Side-chain swaps in a nanobody against a cyclophilin-like fold protein

The target is a cyclophilin-like fold protein from Actinomycetes.

Target sequence: MVDVTLEEDNPTTRDLLTRLPTTLRLEEFAGREKIGYPSPGLIVEGSPGSDPEDGDLIYFTPWGNIGFYYDASGIDYSEKTIHLGSYDATPDQLAAFDDTDVTIEVVP

Starting nanobody, numbered sequentially along the chain: QLQLVESGGGLVQAGGSLRLSCTASGSTFAMGWFRQGPGKEREFVAVITVSSGRTYYVDSVKGRFTISRDNAKNTLYLQMNSLKSEDTAVYYCAAEPDEKTREVYWGKGTRVTVSS

Computed backbone of the complex, before any changes:
């Protein structure tokens, strides 16, 4: 179990919250992040971009994926990278996210 | 600047098949297909991840469309089977050449028209 905090109040985070609980299949991408594809894609209009950092939860608008960054070094600012929040995971927990289904849900 | 050239679009009867191709002018990090139907916004269709070769599809095309990539030719394919009138759209190839800048390049699109 990994704690996720949706730190932003933007159209994209509001949309995501309406869908919880939801299940995503996560896979490794680029040696930098674990990604999954919500279906349908999240609302993006009106949400600002970001320069991602390690531990960020983002939505990358061109592909429509949610990403869990663990190595954002050298990644540039992009108006297409919407910051959703942050997550707290050990390396072992993060390694378990490869090619596996995860359920994102609000916890009391 | 990465250039993407789509081909293979055309007119096809419902129930038919069509194969789209997209050749990139240089190295790509990730590639996928989007489409824009009449009076609609562009929507995601399918993606293939370069590192793993895993594929992902929008629900409306699962089981009917197959995305694949020939790494040696730097060419992306979309095999479209059991076509429906709602698949009518301009299909766009999209690619990300570099993992750091997060820039996404788009082809000019190829039109697919599915007649009943």
């Amino acid at each position: 179990m990994v704690d996720v905090t949706l730190e932003e109040d933007n159209p994209t985070t509001r949309d995501l919250l309406t869908r919880l609980p939801t299940t995503l299949r996560l896979e490794e991408f680029a040696g930098r992040e674990k990604i999954g594809y919500p279906s349908p894609g999240l609302i993006v209009e009106g949400s600002p971009g970001s320069d991602p950092e390690d531990g960020d939860l983002i939505y990358f608008t061109p592909w429509g994926n949610i990403g869990f960054y663990y190595d954002a070094s050298g990644i540039d600012y992009s108006e297409k990278t919407i910051h959703l929040g942050s997550y707290d995971a050990t390396p072992d927990q993060l390694a378990a996210f490869d090619d596996t289904d995860v359920t994102i849900e609000v916890v009391p | 600047q990465l250039q993407l050239v789509e081909s293979g679009g055309g007119l096809v009867q419902a129930g038919g098949s069509l194969r789209l191709s997209c050749t990139a002018s240089g190295s790509t990090f990730a590639m996928g297909w989007f489409r824009q139907g009449p009076g609609k916004e562009r929507e995601f269709v399918a993606v293939i991840t370069v590192s793993s070769g895993r594929t992902y599809y929008v629900d409306s095309v699962k089981g009917r469309f197959t995305i694949s990539r020939d790494n040696a030719k730097n060419t992306l394919y979309l095999q479209m089977n059991s076509l429906k009138s709602e698949d009518t759209a301009v299909y766009y190839c999209a690619a990300e050449p570099d993992e750091k800048t997060r820039e996404v390049y788009w082809g000019k699109g190829t039109r697919v028209t599915v007649s009943s």

Every structure and effect on binding described here comes from computation rather than experiment.

The first mutant is Thr101Lys/Arg102Asn. In the starting nanobody, Thr101 grazes target Asp76, while Arg102 forms a salt bridge with target Glu33, rests on Phe60 and hydrogen-bonds to Tyr69. Edited this way, the nanobody is predicted to bind far less strongly, so the start remains the incumbent, the best design so far. No reliable pose emerges. Losing the arginine's contacts is a plausible cause, though the swaps are not separated here.

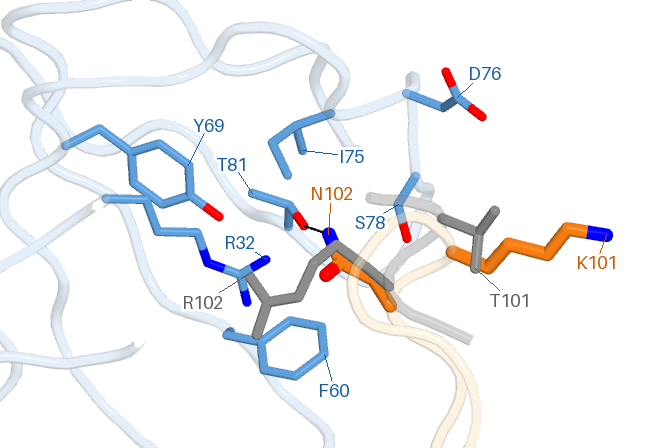
Thr101Lys/Arg102Asn near target Phe60, Tyr69 and Asp76, with old side chains gray, new ones orange and target residues blue. Throughout, dashed lines are the polar contacts of just the one model drawn; a bond that most other predictions lack is treated as absent in the text.

Ala30Pro/Ser52Asp replaces an alanine lying against target Phe29 and a serine with no steady partner. The modelled complex is less tight than the incumbent's, and its geometry is uncertain. Proline may strain the loop, or the added negative charge may suit this acidic target poorly.

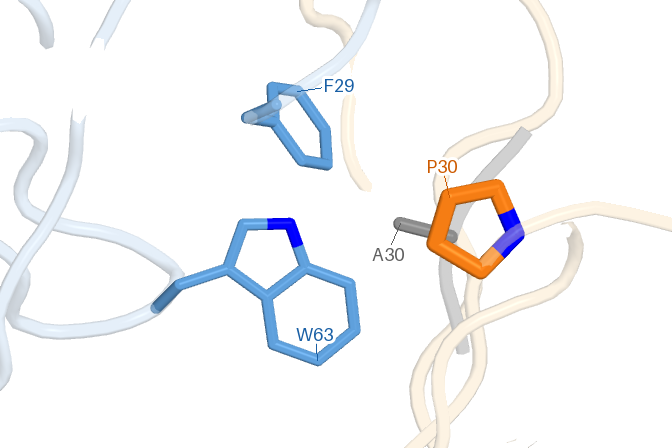
Ala30Pro beside target Phe29 and Trp63.

Tyr56Phe removes the hydroxyl from a ring that leans on target Tyr37. The predicted outlook for binding is neutral, and the incumbent stays. Phenylalanine still meets target Tyr37 and also reaches Arg25, suggesting that the hydroxyl contributes little.

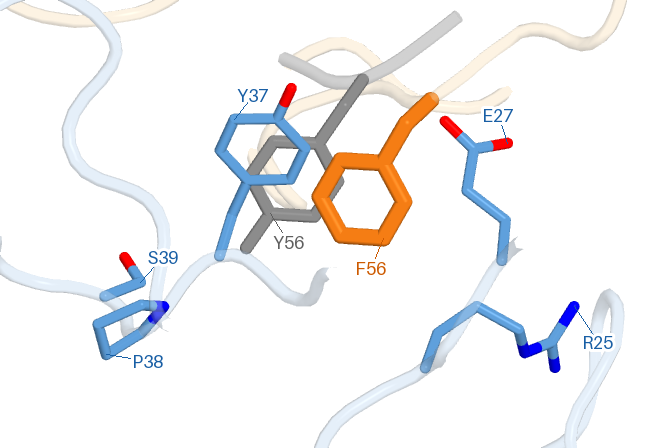
Tyr56Phe with target Arg25, Glu27 and Tyr37.

Ser52Arg/Glu96Tyr changes the unpartnered serine and a glutamate that hydrogen-bonds to target Trp63. The computed effect on binding is strongly unfavorable, and the mutant cannot be placed with confidence. A bulky ring may fit badly where the carboxylate accepts that bond, but the new arginine could also contribute.

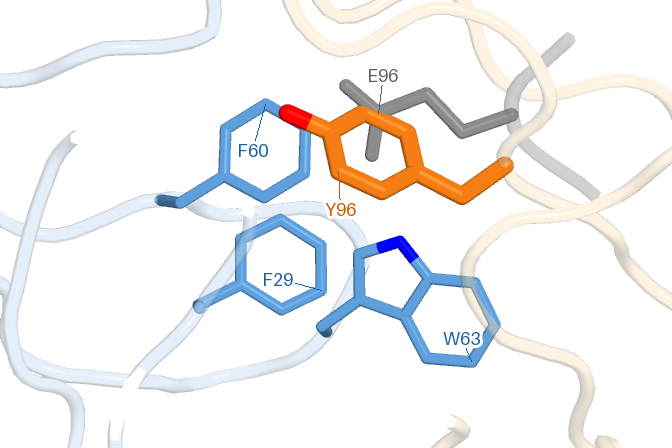
Glu96Tyr with target Phe29, Phe60 and Trp63.

Thr49Tyr/Val104Lys alters a threonine touching target Phe29 and a valine seated on target Phe60 and Pro62. This mutant shows greatly reduced predicted binding and no dependable pose. Placing a charge on a nonpolar patch is usually costly, and tyrosine may be too large for position 49.

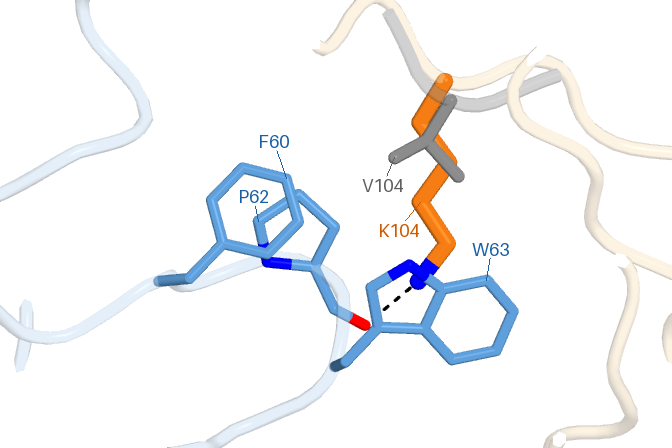
Val104Lys with target Phe60, Pro62 and Trp63.

Arg54Asn/Arg102Lys replaces one arginine that skims target Glu27 and Asp99 and another that engages target Glu33, Phe60 and Tyr69. The calculation places it about level with the incumbent, which is retained. Asn54 brushes target Glu28, and Lys102 lies on target Phe60 and Ile75 without the salt bridge or hydrogen bond. A long, positive side chain may matter more at 102 than those particular bonds.

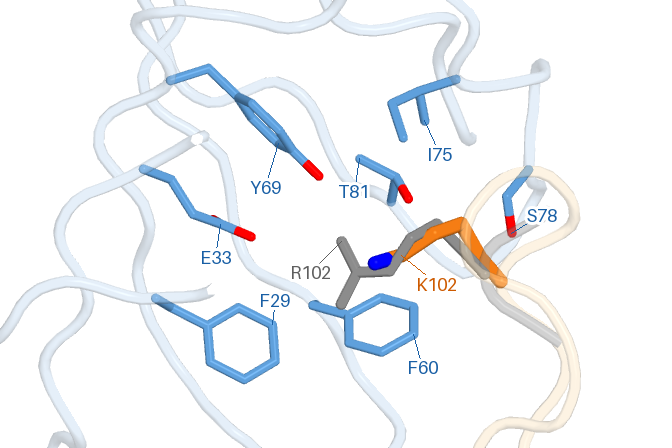
Arg102Lys among target Glu33, Phe60, Tyr69 and Ile75.

Arg102Ile changes only that partner of target Glu33, Phe60 and Tyr69. With this swap, the nanobody is expected to bind much more weakly, and no trustworthy pose is found. Hydrophobic character alone appears insufficient: isoleucine, like asparagine, lacks the reach and charge that arginine and lysine share.

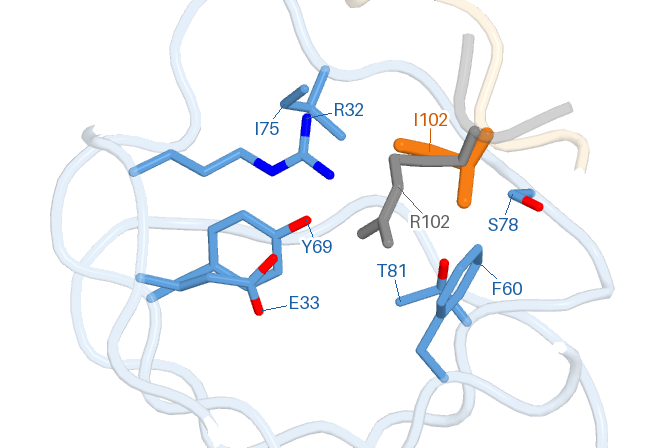
Arg102Ile among target Glu33, Phe60 and Tyr69.

Gly32Leu/Thr49Asn replaces a glycine at the edge of target Trp63 and the threonine on target Phe29. The complex is predicted to be about as tight as the incumbent's, so neither swap is kept. Leu32 settles on target Trp63, Asn49 still meets target Phe29, and binder Tyr56 gains contacts with target Arg25 and Glu27. Binder Ala94 leaves the tryptophan, however, so gains and losses may cancel.

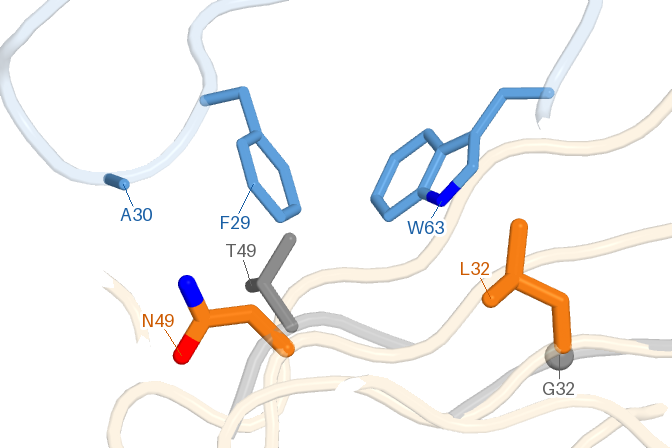
Gly32Leu/Thr49Asn with target Phe29, Ala30 and Trp63, the old binder overlaid on the new pose.

Ala94Met/Lys100Tyr changes an alanine on target Trp63 and a lysine that touches target Gly74, shares a backbone hydrogen bond with Asp76 and sits near the like charge of Arg32. The predicted binding outlook is positive, and this mutant becomes the incumbent. Met94 spans target Pro62 and Trp63, and Tyr100 preserves the packing and backbone bond, although binder Val104 slips off target Phe60. Fuller nonpolar packing, relief of charge repulsion, or both could explain the gain.

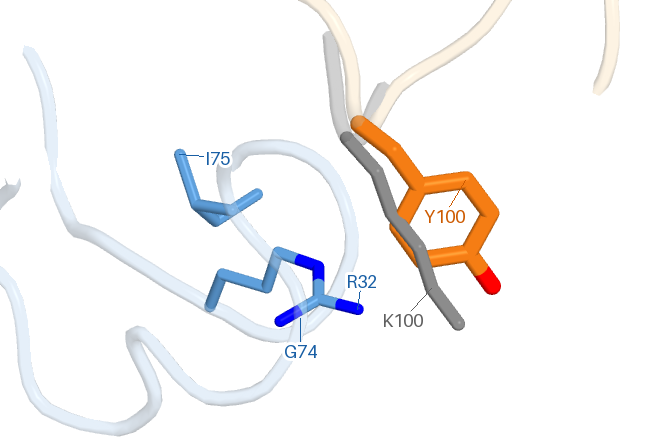
Lys100Tyr with target Arg32, Gly74 and Ile75.

On that background, Tyr56Met replaces the ring resting on target Tyr37. Its computed effect on binding is favorable, and it is carried forward. Met56 lies against target Glu27, Phe29 and Ile35. Binder Lys62 gains salt bridges to target Glu27 and Asp99, and binder Arg54 meets target Glu28, while binder Phe29, Phe44 and Met94 give up some packing. The flexible side chain seems to allow a reseating that neither aromatic ring does.

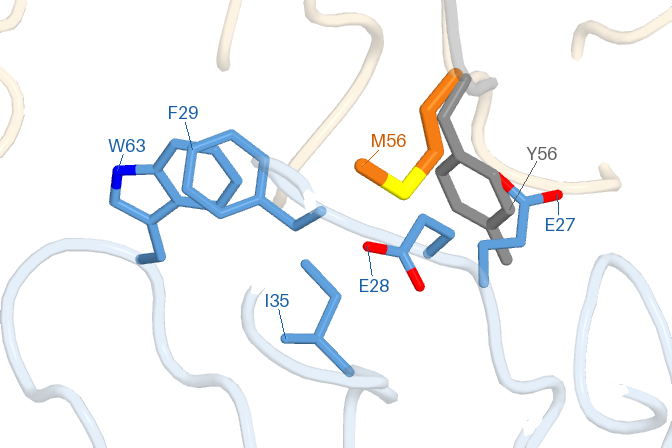
Tyr56Met with target Glu27, Phe29 and Ile35, the old binder overlaid on the new pose.

Glu96Tyr/Tyr100Asn exchanges the hydrogen-bond partner of target Trp63 and the tyrosine alongside target Gly74 and Asp76. The mutant shows sharply reduced predicted binding, with no credible pose. Tyrosine at 96 again accompanies a large loss, which casts suspicion on it without clearing Asn100.

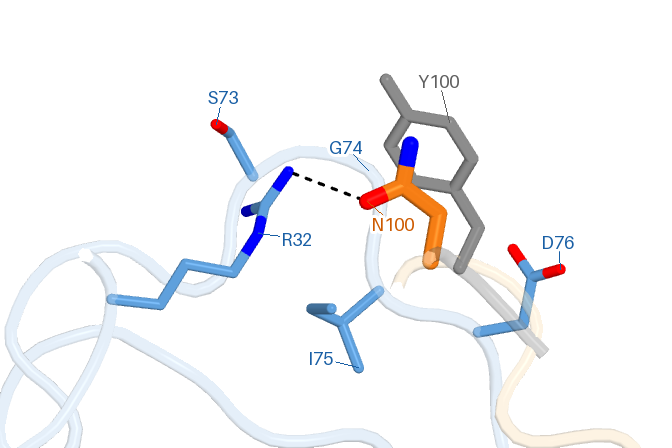
Tyr100Asn with target Arg32, Gly74 and Asp76.

Thr49Val/Met94Ala changes a threonine that now only grazes target Phe29 and the methionine on target Trp63. The prediction puts it below the incumbent. Val49 makes firmer contact with target Phe29, but Ala94 hardly reaches the tryptophan, and binder Lys62 loses its salt bridges. This suggests that methionine's length is useful, though the swap is not tested alone.

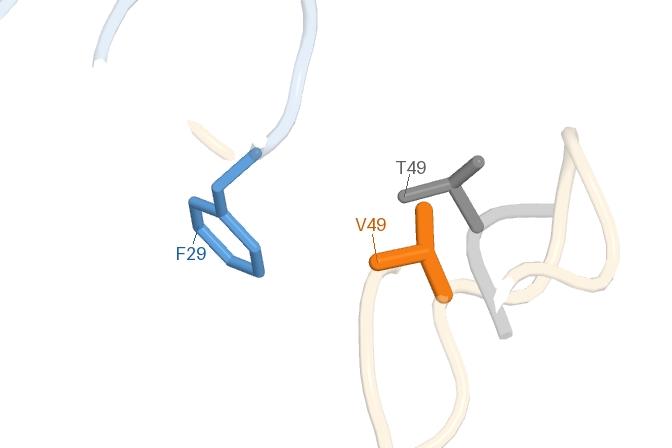
Thr49Val beside target Phe29.

Arg54Asn/Met94Pro replaces an arginine that now touches target Glu28 and pairs with Asp98, along with the methionine on target Trp63. So altered, the nanobody is predicted to bind less strongly. Pro94 still contacts the tryptophan, but Asn54 merely skims target Glu27 and Glu28, and the salt bridges from binder positions 54 and 62 disappear. Arg54Asn appeared earlier in a neutral pair, when the arginine had little to lose, so its cost may depend on the pose. Proline could also distort the strand.

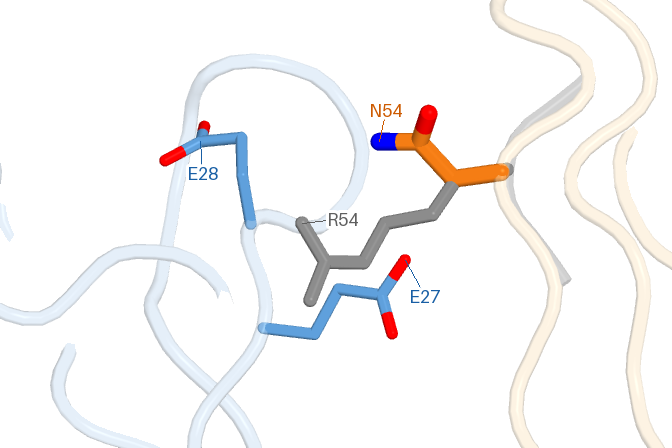
Arg54Asn with target Glu27 and Glu28, the old binder overlaid on the new pose.

Met56Arg/Glu96Phe swaps the methionine against target Glu27, Phe29 and Ile35 and the glutamate bonded to target Trp63. The modelled complex is far less tight than the incumbent's and has no settled geometry. An aromatic ring at 96 is again a suspect, as is a charge in the partly nonpolar site around 56.

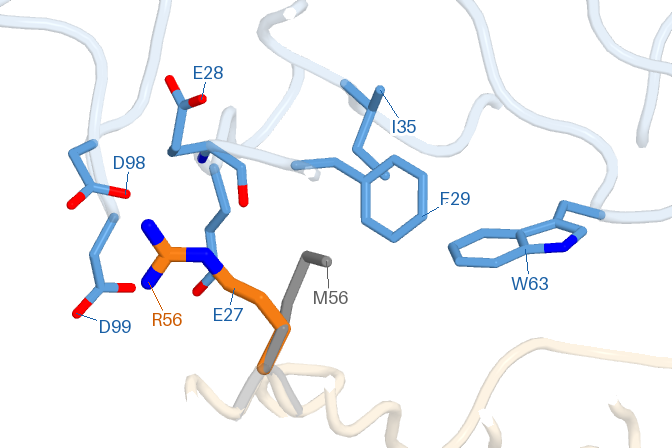
Met56Arg with target Glu27, Phe29 and Ile35, the mutant overlaid on the earlier pose.

Glu99Gly removes a side chain that lies along target Arg32 and forms a salt bridge with it. The computed outlook for binding is negative. Glycine offers that arginine only a backbone hydrogen bond, and binder Lys62 loses its salt bridges too. New packing elsewhere apparently cannot repay the lost charge pairs, and glycine may also loosen the loop.

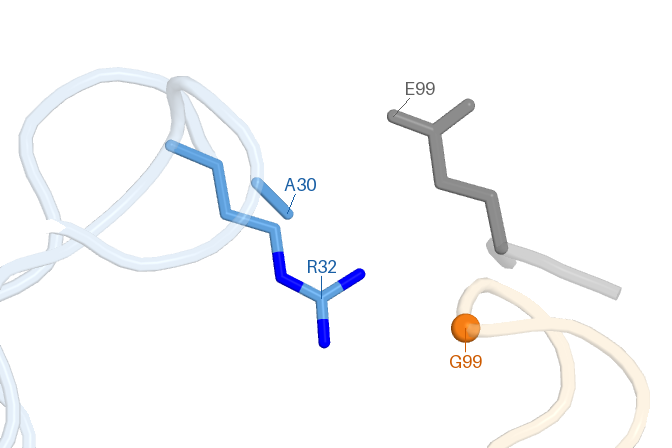
Glu99Gly with target Ala30 and Arg32.

Ala30Val/Thr49Ile changes two neighbors of target Phe29, the alanine resting on it and the threonine just brushing it. The calculation places this mutant above the incumbent, and both swaps are kept. Val30 contacts target Phe29 and Trp63, and Ile49 contacts target Phe29 and Ala30. These modestly larger nonpolar groups probably fill space around the rings, outweighing the loss of the hydrogen bond between binder Arg102 and target Tyr69.

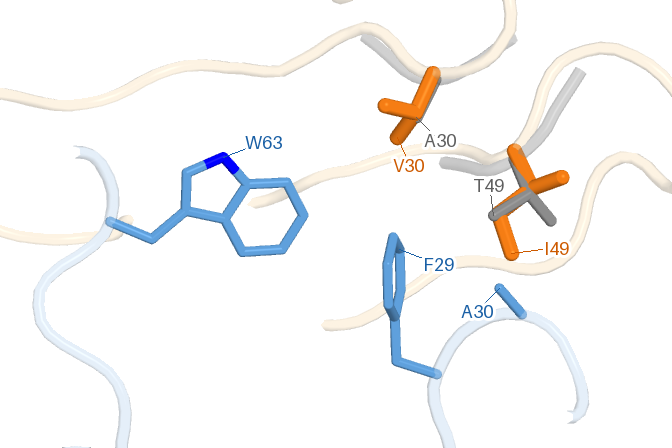
Ala30Val/Thr49Ile with target Phe29, Ala30 and Trp63.

The best design overall is Ala30Val/Thr49Ile/Tyr56Met/Ala94Met/Lys100Tyr. It is predicted to bind far better than the start, with a confidently modelled interface.

Final sequence: QLQLVESGGGLVQAGGSLRLSCTASGSTFVMGWFRQGPGKEREFVAVIIVSSGRTMYVDSVKGRFTISRDNAKNTLYLQMNSLKSEDTAVYYCMAEPDEYTREVYWGKGTRVTVSS

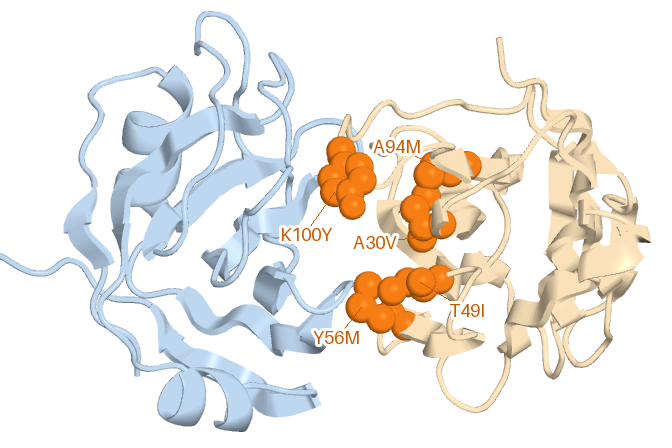
The final complex, with the target pale blue, the binder pale orange and side chains that differ from the start as orange spheres.

The predictions favor a binder that covers target Phe29 and Trp63 and their neighbors with aliphatic side chains: valine at 30 together with isoleucine at 49, and methionine at 56 and 94. Of these, only Met56 earns its place in a single swap. Binder Phe34 and Val47 also meet target Trp63, and binder Val104 extends the nonpolar surface over target Phe60 and Pro62.

Around that core, they favor complementary polar groups: binder Glu96 for target Trp63, binder Glu99 for target Arg32, and a long, positive residue at 102 near target Glu33 and Phe60. Binder Arg54 and Lys62 pair with the target's acidic Glu27, Asp98 and Asp99, and an uncharged tyrosine at 100 keeps the backbone bond to target Asp76 without repelling Arg32.

The clearest swaps to avoid are isoleucine at 102 and glycine at 99. Paired swaps also argue, less directly, against aromatic rings at 96, proline at 30 or 94, a return to alanine at 94, tyrosine at 49, and positive charge at 56 or 104.